Mutating a minibinder against a Verrucomicrobiae protein tyrosine phosphatase family protein

The target is a protein tyrosine phosphatase family protein from Verrucomicrobiae, possibly a single domain of it: MSNLEHIRNFLRINDQLATSGMPKPEDFVAMQRSGFEVVINLALPTSDDAVSNEGELVSAQGMTYVHIPVKFEAPQTSDFERFSRMLRACDGQKVFVHCAANFRVSAFVFLHRVRHGADRSVAEQDLTRVWEPDDRWREFLNNSLLGWGLPPLQNNSP

The starting binder is: RTRRFRVLSLQFSDDDDNNVATVRVRDDDGRPVLRVRAIDLEFDDDGDLTRITGTTLDDDGKDVDPVTLTRLGNRLVTIEID

Computed backbone of the complex, before any changes:
Amino acid sequence: MSNLEHIRNFLRINDQLATSGMPKPEDFVAMQRSGFEVVINLALPTSDDAVSNEGELVSAQGMTYVHIPVKFEAPQTSDFERFSRMLRACDGQKVFVHCAANFRVSAFVFLHRVRHGADRSVAEQDLTRVWEPDDRWREFLNNSLLGWGLPPLQNNSP
Amino acid sequence: RTRRFRVLSLQFSDDDDNNVATVRVRDDDGRPVLRVRAIDLEFDDDGDLTRITGTTLDDDGKDVDPVTLTRLGNRLVTIEID
């Protein structure tokens, strides 16, 4: 079964977590067949490619749907904390997390993993496989890291 | 009295209250979907969601009855209503 890897900017983080941009309606069947139990959507309902009945499609497959709308132009610490708490509540379950392009998701997943003890260089590689965060998202990430006493992302590679 | 429910969805709001969400649940016997306006979500020290406090909603989205949903076990998808 091919299938999830075609989704925009798909990235498998580990056996329990995969991330991507916006799925198509048929992809939710493939998620269930792959053993996913939870779908977390960070995109706004106004995204051009948004699936208007996504929660119904996910639920119809027996998966749980979580929608945490995050404005790409205005990430908030409260958005991240809500995401991180929900993802932690899913420990032991297989989770698929998406937005429109995996930009918001990859950033939030990076912060979640680092805060919970993941290898920093591995977490950074996974983030940069998806994108180089723009100035606004880099600032958001760095403010979060510094608030936890951790080094920022490098702006100027030597 | 306790009934077991499966969480179908949690739709978070982007308004002022960080814990406000619409929760949809279905019991394991296939009874109709119950909708809950969640006012508060509680998590334990391990990060597990343990309690949802709010009100049930009718078909028009109006608040009907107070409800507390308590997580049974360690899975997000199973909730017991008090």

All structures and binding outcomes here are computed, not measured.

Assuming the binder acquires L10Q+L49M, the complex is predicted to be far less stable. In the starting design, our first reference, L10 on the binder's first strand forms backbone hydrogen bonds with target Y65 and H67, while loop residue L49 grazes target A89. The variant has no reliable pose. Polar glutamine may suit this strand pairing poorly, but either mutation could be responsible, and both are dropped.

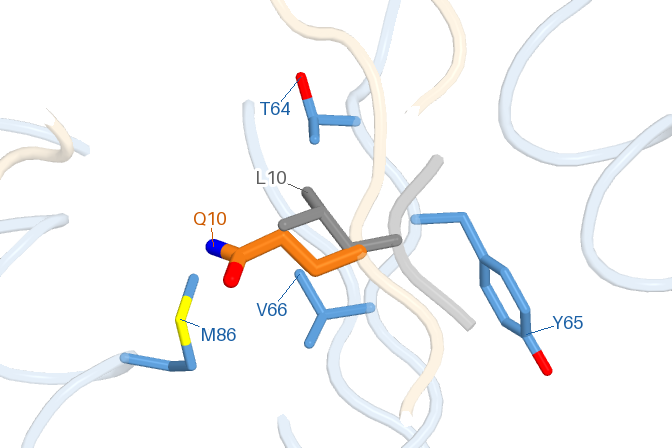
L10Q near target T64, Y65, V66 and M86, with the variant laid onto the earlier design's pose; close-ups show the old side chain gray, the new one orange and target residues blue. These views use one predicted model apiece and draw its polar contacts as dashes; the text counts only contacts that most of the models share.

Predicted binding after V20T+D48K: improved. Binder position 20, in a loop, has no steady target contact as either residue. Loop residue D48 only brushes target R88 and A89, whereas K48 hydrogen-bonds to the backbone of A89 and D91. Binder F43 also settles against A89, although L76 leaves target M86. A long, positive side chain plausibly suits these backbone oxygens and the acidic D91, though this step does not isolate it. The pair becomes part of the reference.

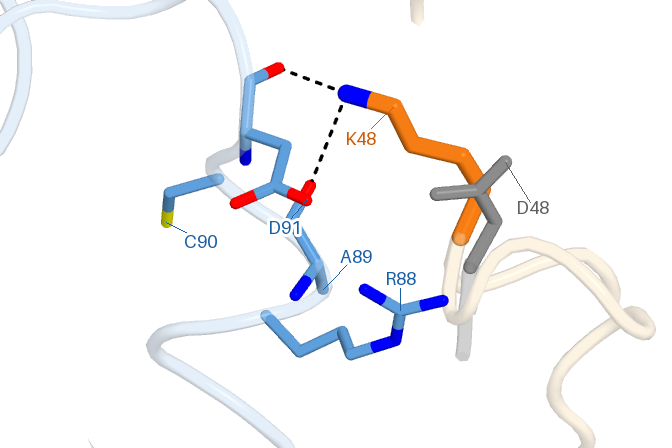
D48K beside target R88, A89, C90 and D91.

When G47V is introduced, the modelled complex is weaker. The binder's loop glycine lightly touches target R85, R88 and A89. Valine packs against R88 and forms a backbone hydrogen bond with A89, and binder R75 reaches target Q93. However, F43 loses A89 and K48 loses its bond to D91. A branched residue may reshape the loop at its neighbors' expense, so G47 stays.

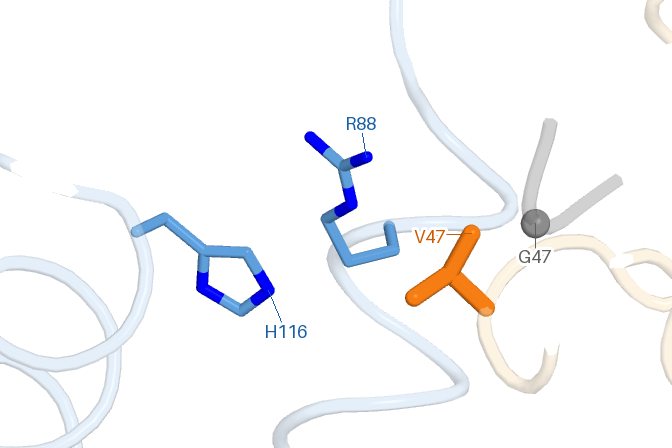
G47V with target R88 and H116.

Once the V7E+F12W variant is adopted, the binder is expected to bind far more loosely. Both positions lie on its first strand. In the reference, V7 hydrogen-bonds through its backbone to target T64, and F12 pairs with the backbone of H67 while nestling among V66, H67, I68, R82 and M86. No trustworthy pose emerges for the variant. Tryptophan may overfill that site, or glutamate may disturb the strand, and neither is kept.

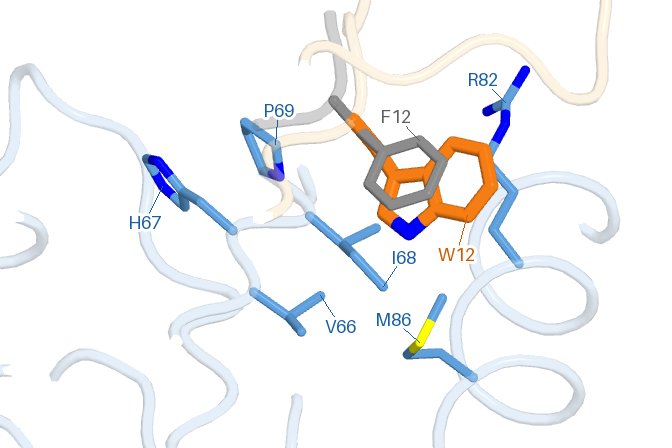
F12W among target V66, H67, I68, P69, R82 and M86.

The binder with F43E is predicted to bind less avidly than the reference. F43, on its third strand, lies against R85 and A89 of a target helix. Glutamate still touches R85 and adds a salt bridge to it, but gives up A89. Binder N18 and R71 gain hydrogen bonds to target R82 and A89, while K48 loses its bond to D91. The ring's broad nonpolar face seems to be worth more than the charge pair, and F43 remains.

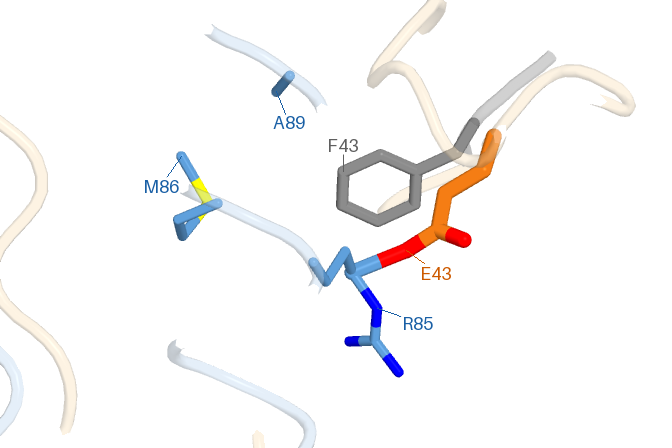
F43E facing target R85, M86 and A89.

Assuming the binder acquires Q11E, the modelled complex is about as stable as before. Q11, on the first strand, rests on target H67 and hydrogen-bonds to it. Glutamate loses that bond but rests on both Y65 and H67. Elsewhere, binder R24 gains hydrogen bonds to target G55 and S59, and F12 slips off V66. These changes appear to cancel, and the reference is unchanged.

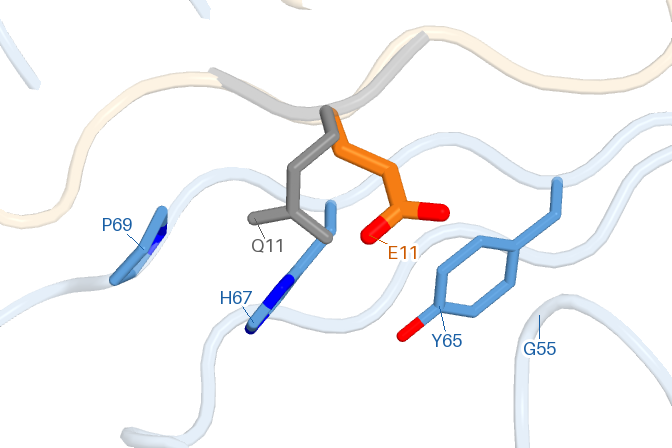
Q11E with target G55, Y65, H67 and P69.

Predicted binding after L10M+N19E: essentially unchanged. Methionine preserves the binder's backbone pairing with target Y65 and H67 and extends to M86. In the following loop, N19 hydrogen-bonds to target R82, which glutamate only grazes despite its complementary charge. A gain may offset a loss, or neither may matter much. The pair is set aside.

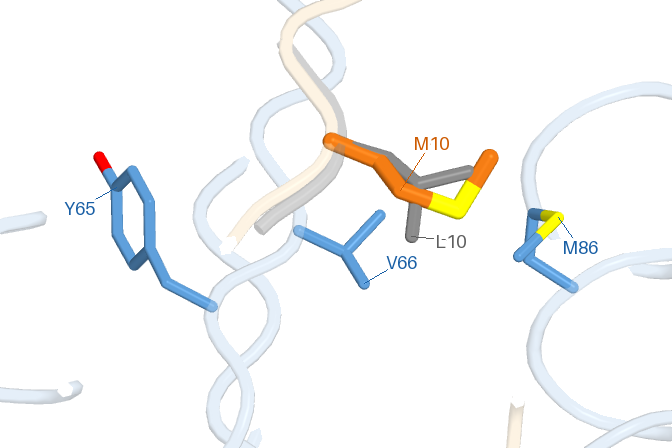
L10M near target Y65, V66 and M86.

When N18L+R31G is introduced, the computed complex is tighter. Neither binder loop residue has a steady target contact beforehand, and G31 still has none, but L18 now lies against target S78 and E81. Binder D17 gains a backbone hydrogen bond to R82, and N19 switches from R82 to R85. Binder L8 loses its hydrogen bond to target S59, and D14 comes off P69. Leucine covering more of the helix is the likelier explanation, although an indirect effect of G31 cannot be excluded. Both mutations join the reference.

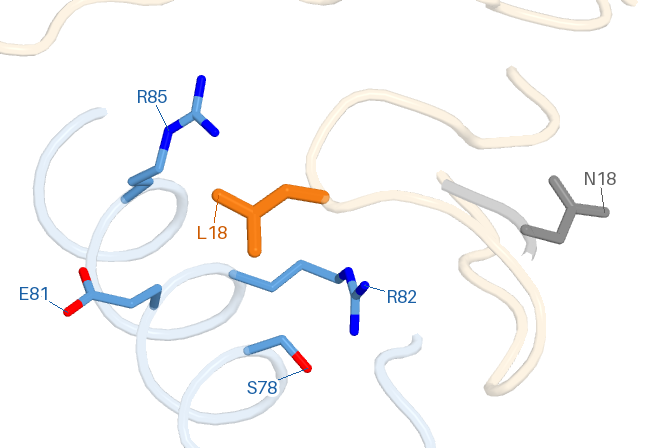
N18L with target S78, E81, R82 and R85, with the old binder laid onto the new pose.

Once the K48E variant is adopted, the binder is predicted to bind far more loosely. Lysine's hydrogen bonds to the backbone of target A89 and D91 disappear, and a negative charge now sits close to D91. Lost hydrogen-bond donors and charge repulsion are the likely causes, which also fits the earlier gain when aspartate was replaced here. K48 is retained.

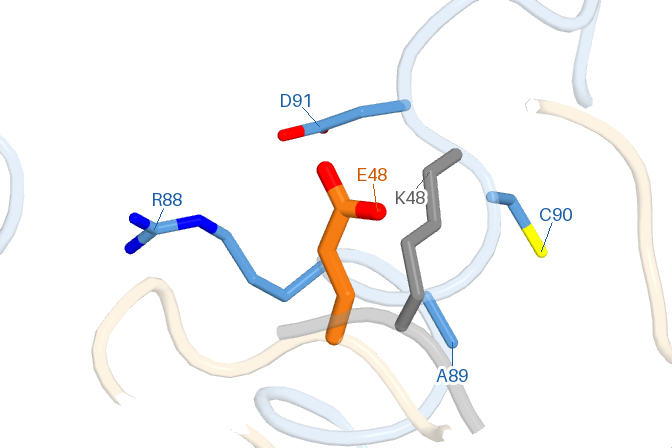
K48E beside target R88, A89, C90 and D91.

The binder with D14E+F43L is expected to bind far less avidly than the reference. Its loop residue D14 forms a salt bridge with target K71, whereas E14 leans on P69 instead. F43 by now covers target R85, M86 and A89, and the smaller leucine reaches only R85. Binder L10 also loses M86, and K48 its bond to A89. Thinner packing on the helix may explain the drop, but the two mutations cannot be separated, and both are discarded.

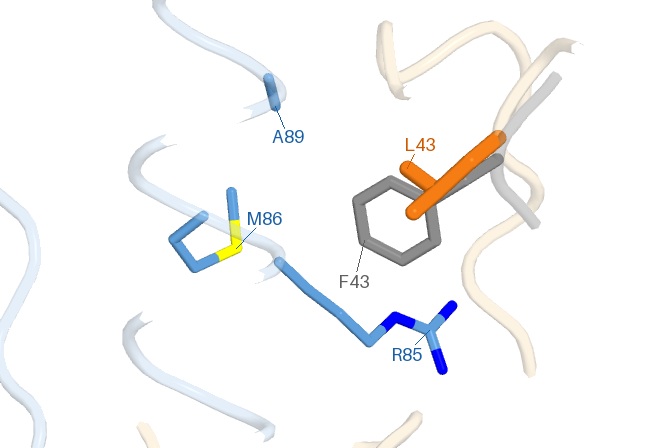
F43L facing target R85, M86 and A89.

Assuming the binder acquires T78D, the predicted complex is about as stable as before. Neither threonine nor aspartate at this position on its sixth strand makes steady contact with the target, so the new charge presumably has little to act on. The reference keeps T78.

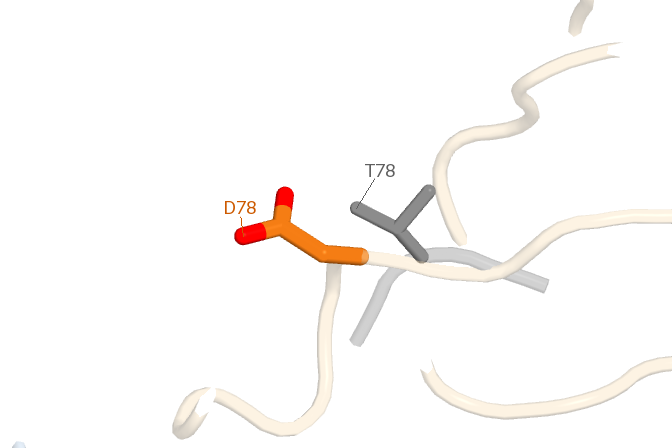
T78D, with no target residue close enough to be drawn.

Predicted binding after D45A: about the same. The backbone of binder loop residue D45 hydrogen-bonds to target R88, while alanine makes only glancing contact. That bond, and the acidic side chain, seem to contribute little. The mutation is not carried forward.

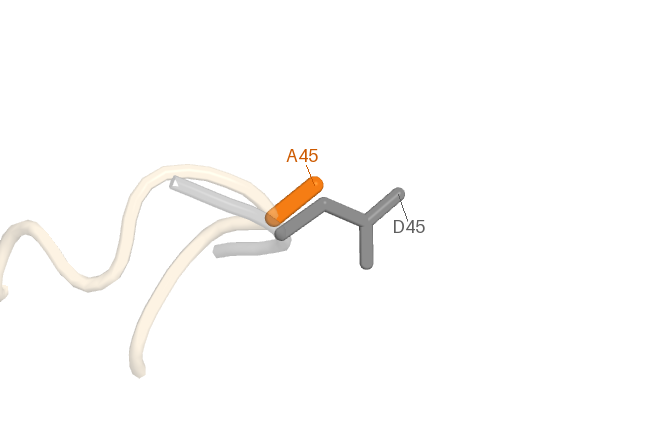
D45A, with no target residue near enough to be shown.

When D17E+F43Y is introduced, the modelled complex is scarcely different. The binder's loop loses the backbone hydrogen bond from position 17 to target R82. Tyrosine keeps the packing on R85 and A89, though not on M86. A ring of phenylalanine's shape thus appears acceptable even with a hydroxyl added, but the reference stays as it is.

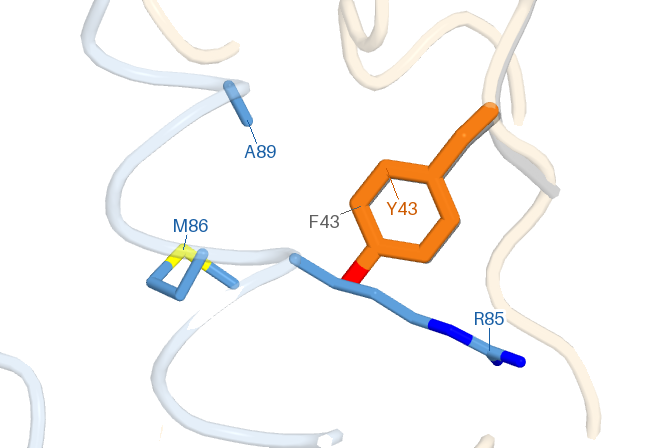
F43Y facing target R85, M86 and A89.

Once the L10V+K48R variant is adopted, the binder is expected to bind more loosely. Valine maintains the backbone pairing with target Y65 and H67 but falls short of M86. Arginine retains the positive charge, yet merely brushes A89 and makes neither of lysine's backbone bonds. This suggests that geometry matters at binder position 48 as well as charge, although valine may share the blame. Both are dropped.

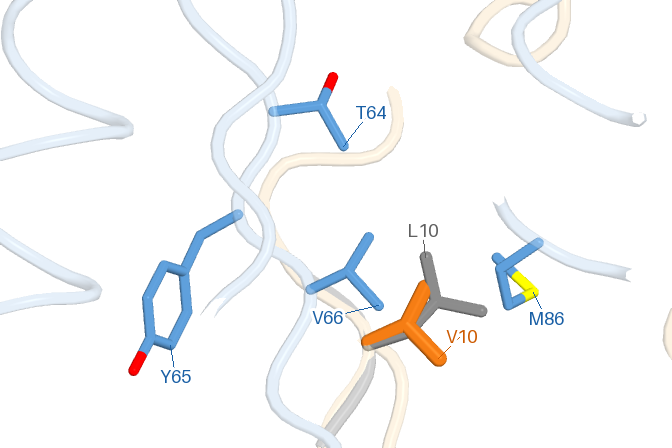
L10V near target T64, Y65, V66 and M86.

The binder with D14W+F43W is predicted to bind far less avidly than the reference. W14 trades the salt bridge to target K71 for packing on L44, P45 and P69, and W43 touches R85 and M86 but not A89. Binder N19 regains its bond to R82, while L10 loses M86, F12 loses V66 and D17 loses its bond to R82. The bulky rings may push the central strand out of its seat. Which does more harm is unknown, and neither is kept.

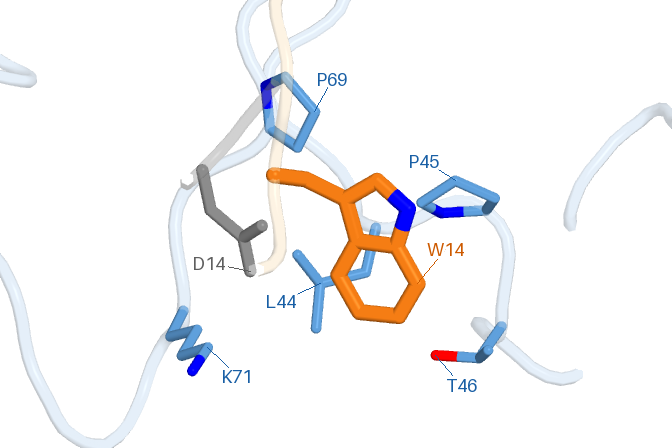
D14W with target L44, P45, T46, P69 and K71.

Assuming the binder acquires D14P, the complex is predicted to be more stable. Proline gives up the salt bridge to target K71 and only skims P69, D79 and R82. A backbone hydrogen bond to R82 appears at binder S13 as the one at D17 vanishes. These contacts do not clearly explain the gain; proline may stiffen the loop where it leaves the first strand. The salt bridge is evidently dispensable, so its loss alone is unlikely to explain the earlier results with E14 and W14. P14 enters the reference.

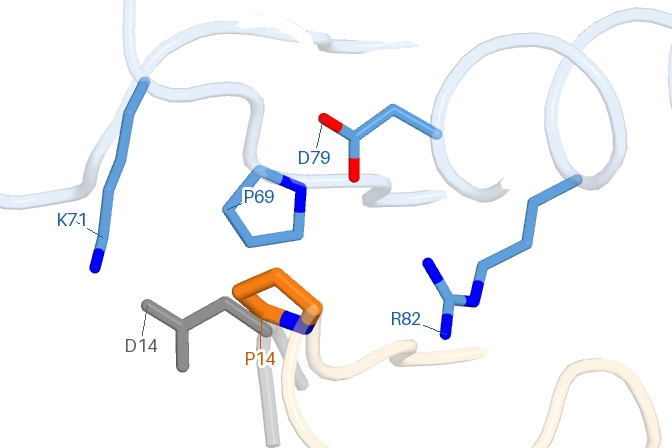
D14P with target P69, K71, D79 and R82.

Predicted binding after L10I: effectively unchanged. Isoleucine holds the backbone pairing with target Y65 and H67 but loses M86, while binder P14 settles onto target P69. Reaching M86 from position 10 therefore seems optional, which points toward K48R in the earlier L10V+K48R result. The reference keeps L10.

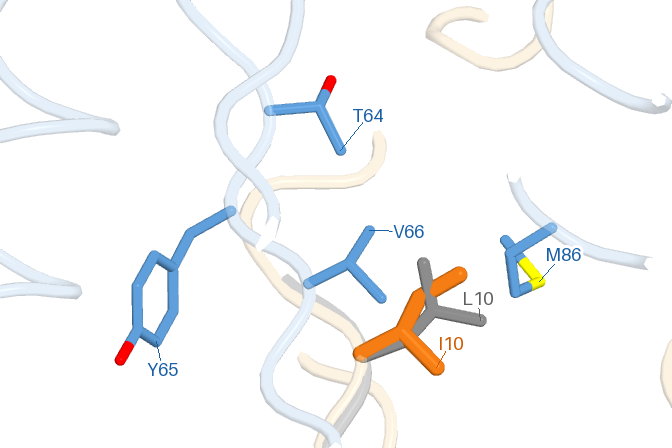
L10I near target T64, Y65, V66 and M86.

The best design carries D14P+N18L+V20T+R31G+D48K. It is predicted to bind far better than the starting design, and its interface is modelled with confidence. Its sequence is: RTRRFRVLSLQFSPDDDLNTATVRVRDDDGGPVLRVRAIDLEFDDDGKLTRITGTTLDDDGKDVDPVTLTRLGNRLVTIEID

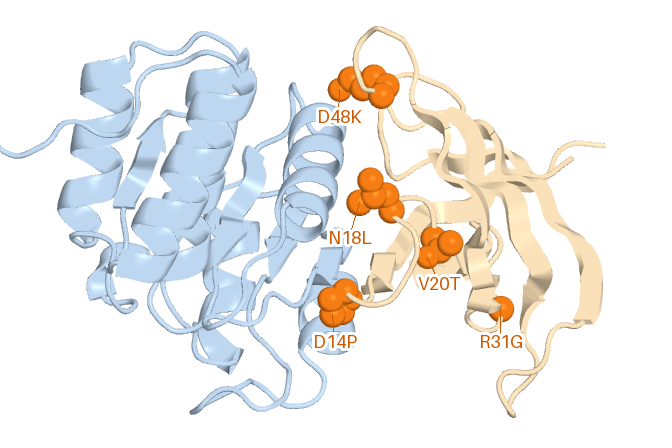
The whole final complex, with the target pale blue, the binder pale orange and the side chains that differ from the start as orange spheres.

The predictions favor a binder that pairs its first strand with the target's strand, using the backbones of L8, L10 and F12 against target Y65 and H67. They favor keeping F12 among target V66, I68, R82 and M86, and a nonpolar residue at position 10, where isoleucine and, in a paired step, methionine do about as well as leucine. Along the target's helix, they favor phenylalanine or probably tyrosine at binder position 43, covering R85 and A89, and lysine at 48, bonding to the backbone of A89 and D91, with glycine kept at 47. In the loop after the first strand, they favor proline at 14 and, on the evidence of a paired step, leucine at 18 against target S78, E81 and R82.

The predictions disfavor an acidic residue at binder position 48 or 43, and valine at 47. Glutamine at 10, leucine at 43, arginine at 48 and tryptophan at 12, 14 or 43 also warrant caution, although each appears only alongside another mutation. The substitutions at 11, 45 and 78 make little difference. Overall, the modelled interface rewards preserving the strand pairing and aromatic packing, and a new contact that displaces existing ones can leave the design worse off.